Mutating a nanobody against a DUF3343 domain protein

The target was a DUF3343 domain-containing protein from Falseniella ignava, and the binder was a nanobody of 123 residues.

Target sequence: MRLNVYVSFEDLYEAIEYDKIAKERGLSGKLVSVPREISSGCGYAWRTRRHSVSQLHQMMEDIKFSAIHDLS

Starting nanobody: QVQLVESGGGLVQAGGSLRLSCAASGFTSSIRLEGWYRQAPGKEREFVAAIDISRDRTYYADSVKGRFTISRDNAKNTVYLQMNSLKPEDTAVYYCAVYVLEDDEDPELNRYWGQGTQVTVSS

Here is the predicted structure of the unmutated complex.
């Protein structure tokens, strides 16, 4: 349990779609309220404790998001 | 006991209208977002529309913008999807979904699905 990676979004629908596709692709993560360290236009982020920034770029690069934040 | 009750589906001619309802009951925590997804046979479930209750904002998939309107009756804890100018391509099972923050100290949003309501648009 060493990773703490967040994906931020401009719109809530982007966050929901990211979460849906991530689950379909077998990724581990959940939608959460953004922590104070992260700016997100929709107020929610996708958090994973199991996937690195590079894994997310590799597996989710085709899905819209604003930024990926490594707070590990 | 949490429950989502969908209604309003049916058979309609192309160009027609339907209004879907989703009544939520039994939730002890704040519902933060309510929305609609749809799934046509042989396709993946896709986003249709959502309302972010805390920010009073609505969102629509490009394929339904201008034709569908999502709204909420706070007194009845019910969300509506007004579907106008229906096309055969809108034929699907429509699912209500809610996202709930169960505990103010736990930031995770939990998602609940309804059982779905069939919408069939004849050509």

The target's site combined a helical face (Leu12, Tyr13, Ile16), strand residues (Lys30 to Ser33, Tyr44, Arg47) and charged loop residues (Glu10, Asp11, Arg49). Numbering ran sequentially along each chain, without an antibody scheme. Every structure and binding effect described here was computed, and none was measured. All mutations were in the binder, and each mutant was compared with the reference, the best design up to that point.

The predicted effect of D52N with Y99S on binding was detrimental. The binder's Asp52, in CDR2, had only grazed the target, while its Tyr99, in CDR3, had lain against target Ile16 and Leu31. The mutant had no reliable pose. Losing the aromatic ring was a plausible cause, but the two mutations were not separated, and both were dropped.

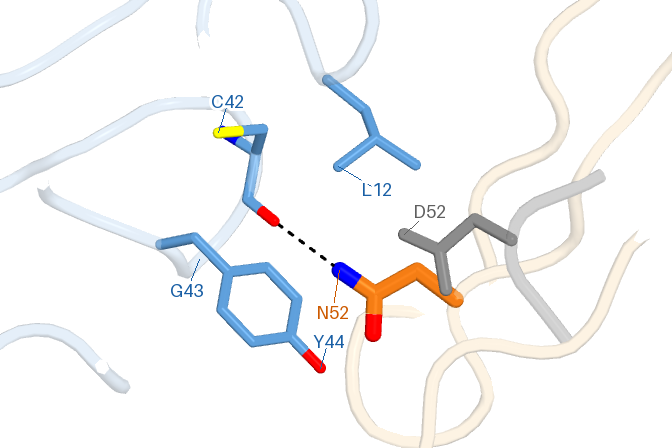
D52N near target Leu12, Cys42 and Tyr44, with the old side chain gray, the new one orange and target residues blue. Each close-up shows one of several predicted models, with close polar atoms joined by dashes; the discussion ignores those that don't recur across predictions.

The D106E mutant showed essentially unchanged predicted binding. Asp106 in CDR3 had made no lasting contact, whereas the longer glutamate formed salt bridges with target Arg47 and Arg49. Exposed ion pairs often gain little over contact with water, which may explain why they did not help. The starting design remained the reference.

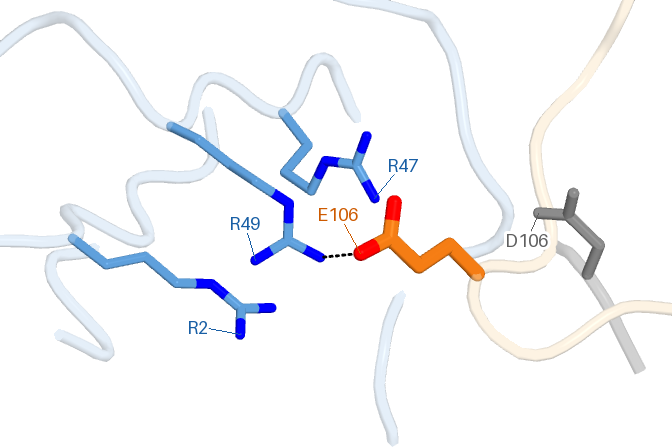
D106E with target Arg47 and Arg49.

Bearing L109I, the binder was predicted to bind much more strongly. Leu109 in CDR3 had made a backbone hydrogen bond with target Leu31 and packed against Leu31 and Tyr44. Isoleucine kept these contacts and added Val32. The pose shifted too, bringing binder Leu33 onto target Tyr13 and giving binder Arg32 a hydrogen bond to Tyr44, while some other packing was lost. Isoleucine branches at its beta carbon and favors an extended backbone, which probably suited pairing with a target strand. This mutant became the reference.

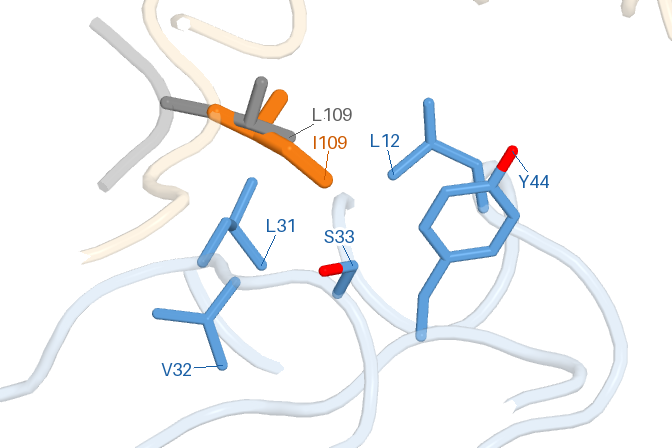
L109I with target Leu12, Leu31, Val32 and Tyr44.

For Y59D, the prediction was a large loss of binding. Tyr59 in CDR2 had hydrogen-bonded to target Asp11 and rested against Tyr13. Aspartate still touched Tyr13 but lost the hydrogen bond, and the salt bridge from binder Arg55 to Asp11 also disappeared. A negative charge near Asp11 was probably a poor replacement for a hydrogen-bond donor. Tyr59 stayed.

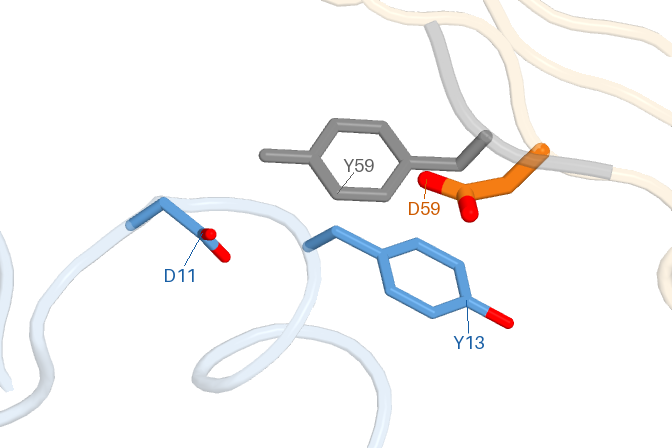
Y59D with target Asp11 and Tyr13.

L33T amounted to a severe downgrade in modelled binding. Leu33 in CDR1 had covered target Leu12, Tyr13 and Ile16, and with threonine no dependable pose emerged. A short, partly polar side chain presumably could not fill this hydrophobic patch. The mutation was discarded.

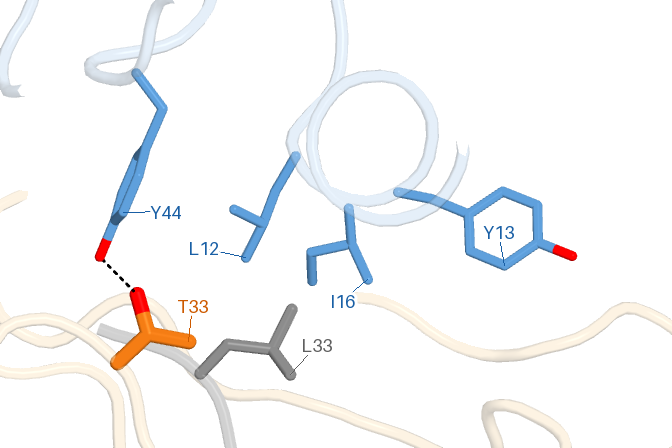
L33T with target Leu12, Tyr13 and Ile16.

With R57K and D106E together, predicted binding improved. Arg57 in CDR2 had formed a salt bridge with target Asp11, which lysine hardly reached. Position 106 only brushed target Arg47 before and after. Elsewhere, binder Glu108 gained a salt bridge to Lys30 and Ile109 reached Leu12, but several contacts were lost. These changes did not clearly explain the gain. D106E had been neutral in an earlier background and R57K was never tried alone, so the credit stayed with the pair, which entered the reference.

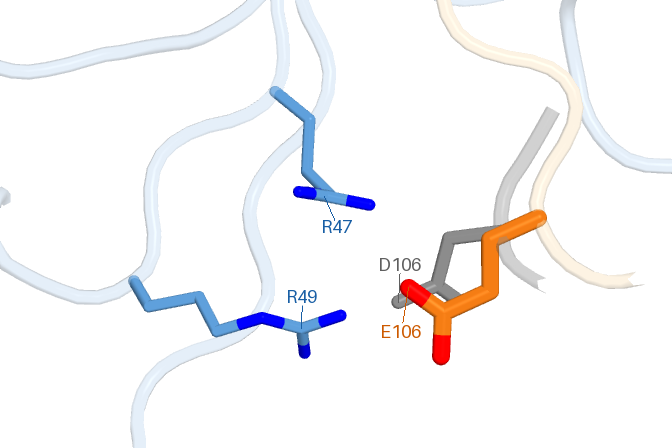
D106E with target Arg47 and Arg49.

The computed effect of I109K was strongly detrimental. Ile109 had sat among target Leu12, Leu31, Val32 and Tyr44, and the lysine mutant could not be placed with confidence. Burying a charge among those largely nonpolar side chains would be costly. Isoleucine was retained.

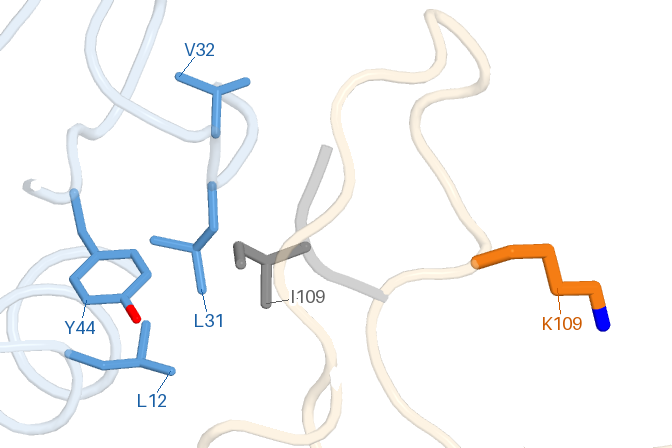
I109K laid onto the earlier design's pose, with target Leu12, Leu31, Val32 and Tyr44.

The L33M mutant showed poorer predicted binding. Methionine preserved leucine's contacts with target Leu12 and Tyr13 but missed Ile16, and binder Ile109 lost touch with Leu12. Hydrophobicity alone was apparently not enough, and leucine's forked end may have fitted the helix better than a flexible, unbranched chain. The reference was unchanged.

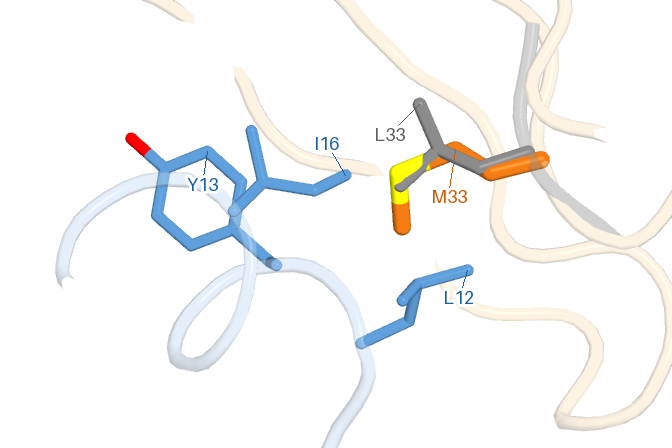
L33M with target Leu12, Tyr13 and Ile16.

Carrying L33I and E108Y, the binder was expected to bind far less strongly. Ile33 reached target Leu12 and Ile16 but not Tyr13. In CDR3, Tyr108 still lay against target Lys30 but could not replace glutamate's salt bridges to Lys30 and Arg47. The pose moved, breaking the hydrogen bonds from binder Tyr59 to Asp11 and from binder Pro107 to Ser33. Either mutation could have been responsible, and neither was kept.

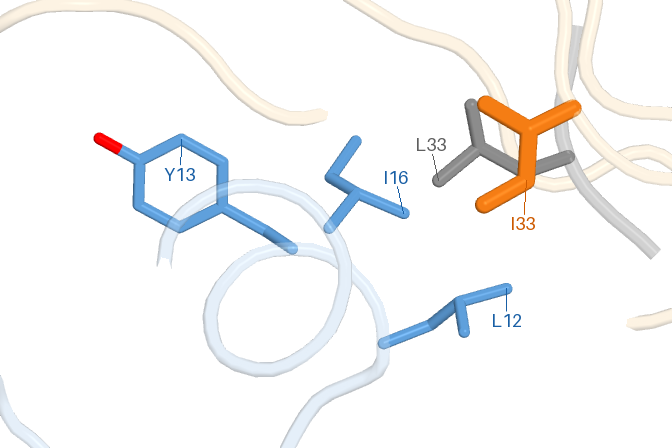
L33I with target Leu12, Tyr13 and Ile16.

For P107G, the prediction was enhanced binding. Proline and glycine at this CDR3 position both made a backbone hydrogen bond with target Ser33, so the differences lay nearby. The binder's Ile109 backbone and Asn110 gained hydrogen bonds to target Lys30, and its Tyr99 regained Leu31, although the Glu108 bridge to Lys30 and the Ile109 contact with Leu12 were lost. Glycine's freedom may have let the loop settle more closely along the strand. This mutant became the reference.

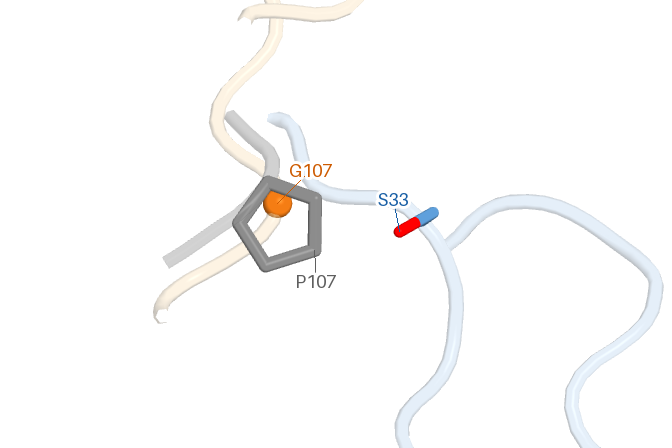
P107G with target Ser33.

The reversal I109L was a major downgrade in predicted binding. Leucine kept the backbone bond to target Leu31, packed against Leu31, Val32 and Tyr44, and even added Leu12. However, the backbone bond to Lys30 went, as did the contact between binder Leu33 and target Tyr13. Isoleucine had now beaten leucine in two backgrounds. Since leucine also touched Val32 here, the advantage probably lay in how isoleucine set the backbone and pose. Ile109 stayed.

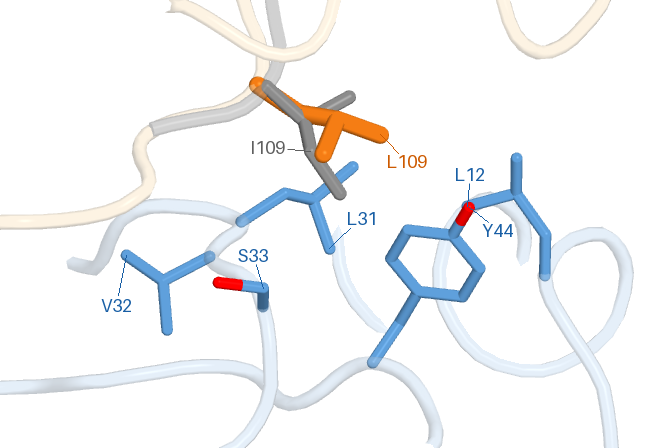
I109L with target Leu12, Leu31, Val32 and Tyr44.

With R55Q, modelled binding remained about the same. Arg55 in CDR2 had only skimmed target Glu10, and glutamine skimmed Glu10 and Asp11. The positive charge seemed to contribute little in this reference, and the mutation was not adopted.

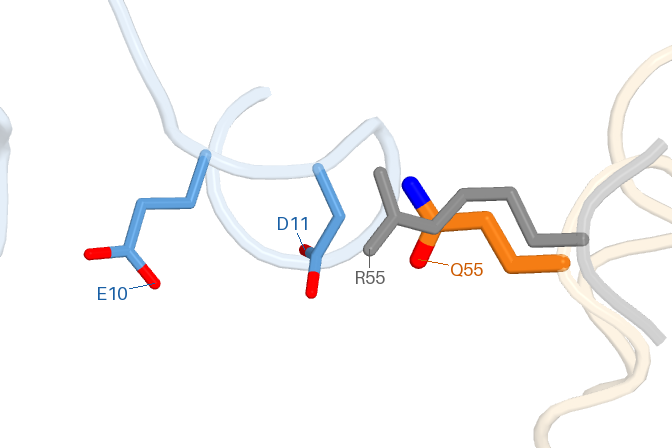
R55Q with target Glu10 and Asp11.

The predicted effect of Y59R with G107I was highly detrimental. Arg59 exchanged tyrosine's hydrogen bond for salt bridges to target Asp11 and Glu14, and still touched Tyr13. Ile107 kept the backbone bond to Ser33 and added side-chain contact there. Meanwhile, binder Leu101 lost Ser33, and Ile109 lost its bond to Lys30. Stiffening the loop or removing the aromatic ring might have outweighed the new ion pairs, but the pair did not reveal which. Both mutations were dropped.

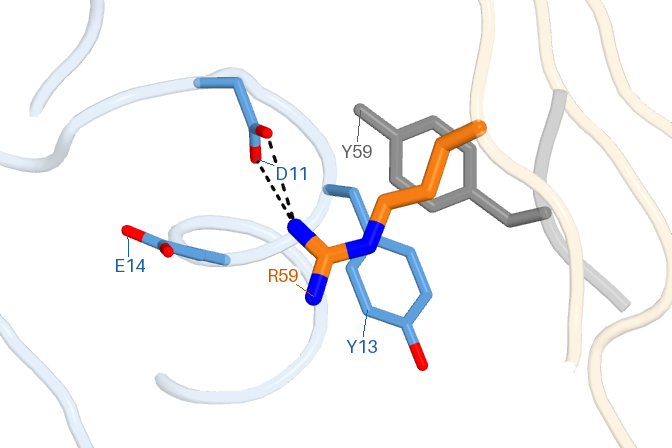
Y59R with target Asp11, Tyr13 and Glu14.

The R111A mutant showed roughly unchanged computed binding. Arg111 in CDR3 had paired with target Asp19 in the starting design, but in this reference it had no persistent contact, and neither did alanine. Binder Leu101 lost its contact with Ser33 at no evident cost. The reference kept its arginine.

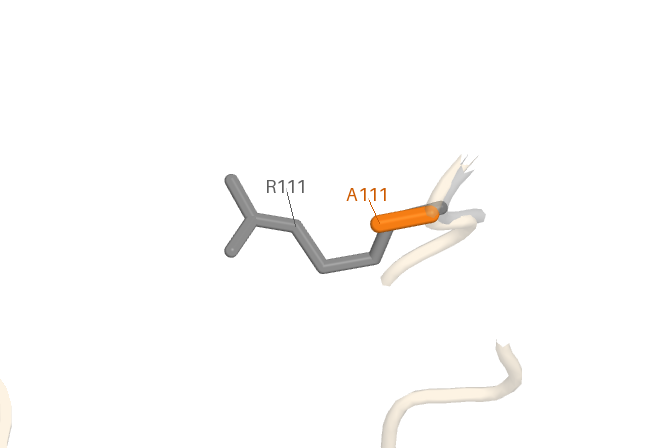
R111A, with no target residue close enough to be drawn.

Bearing I109P, the binder was predicted to bind much more weakly. Isoleucine's backbone bonds to target Lys30 and Leu31 vanished along with all its packing, and the nanobody took a different pose. Proline lacks an amide hydrogen and constrains the backbone, so it probably prevented pairing with the strand. It was rejected.

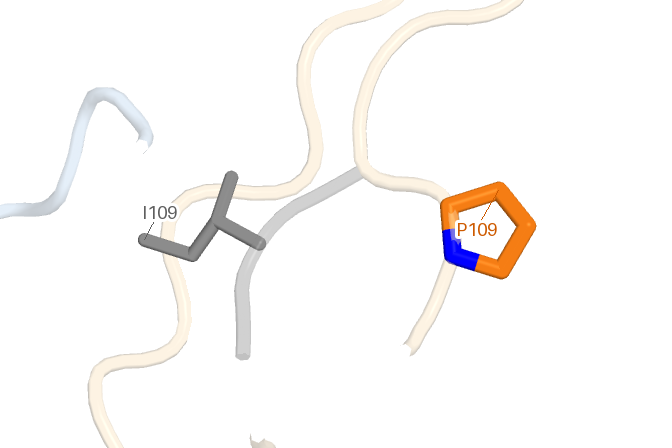
I109P, with the old binder laid onto the new pose and no target residue close enough to be drawn.

For L33T, now tried in the updated reference, the prediction was again a large loss of binding. Where leucine had spanned target Leu12, Tyr13 and Ile16, threonine scarcely reached Leu12. The intervening mutations had evidently not relieved the need for a larger hydrophobic side chain, and Leu33 was kept.

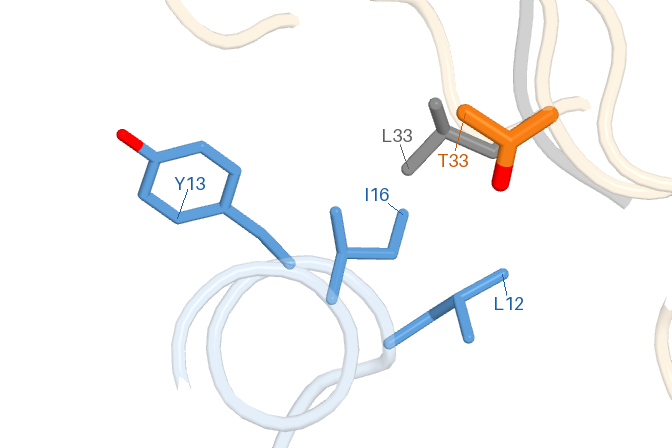
L33T with target Leu12, Tyr13 and Ile16.

The best design overall therefore carried R57K, D106E, P107G and L109I. It was predicted to bind far better than the starting nanobody, with a confidently modelled interface.

Final nanobody: QVQLVESGGGLVQAGGSLRLSCAASGFTSSIRLEGWYRQAPGKEREFVAAIDISRDKTYYADSVKGRFTISRDNAKNTVYLQMNSLKPEDTAVYYCAVYVLEDDEEGEINRYWGQGTQVTVSS

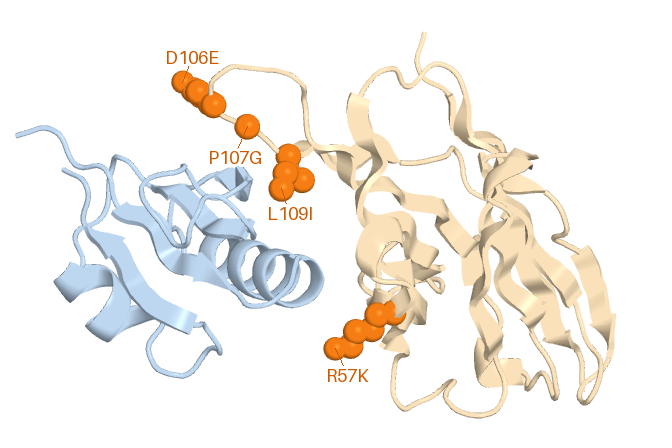
The final complex, with the target pale blue, the binder pale orange and the side chains that differ from the start as orange spheres.

The predictions favored a binder whose CDR3 paired with the backbone of target Lys30 to Ser33. Binder position 109 did best with isoleucine against Leu31, Val32 and Tyr44, and poorly with leucine, lysine or proline. Position 107 preferred glycine to proline. On the target's helix, the predictions favored leucine at binder position 33, covering Leu12, Tyr13 and Ile16, and disfavored threonine and methionine. Position 59 was best left as tyrosine, bonding to Asp11 and packing against Tyr13, with aspartate to be avoided.

Binder Tyr99 against Ile16 and Leu31, and Glu108 beside Lys30 and Arg47, also looked worth keeping, though both were changed only alongside other mutations. Lys57 and Glu106 were favored as a pair, with Glu106 bridging target Arg47 and Arg49 in the final model, while positions 55 and 111 tolerated the replacements tried. Overall, the predictions rewarded hydrophobic fit and backbone pairing more reliably than added salt bridges.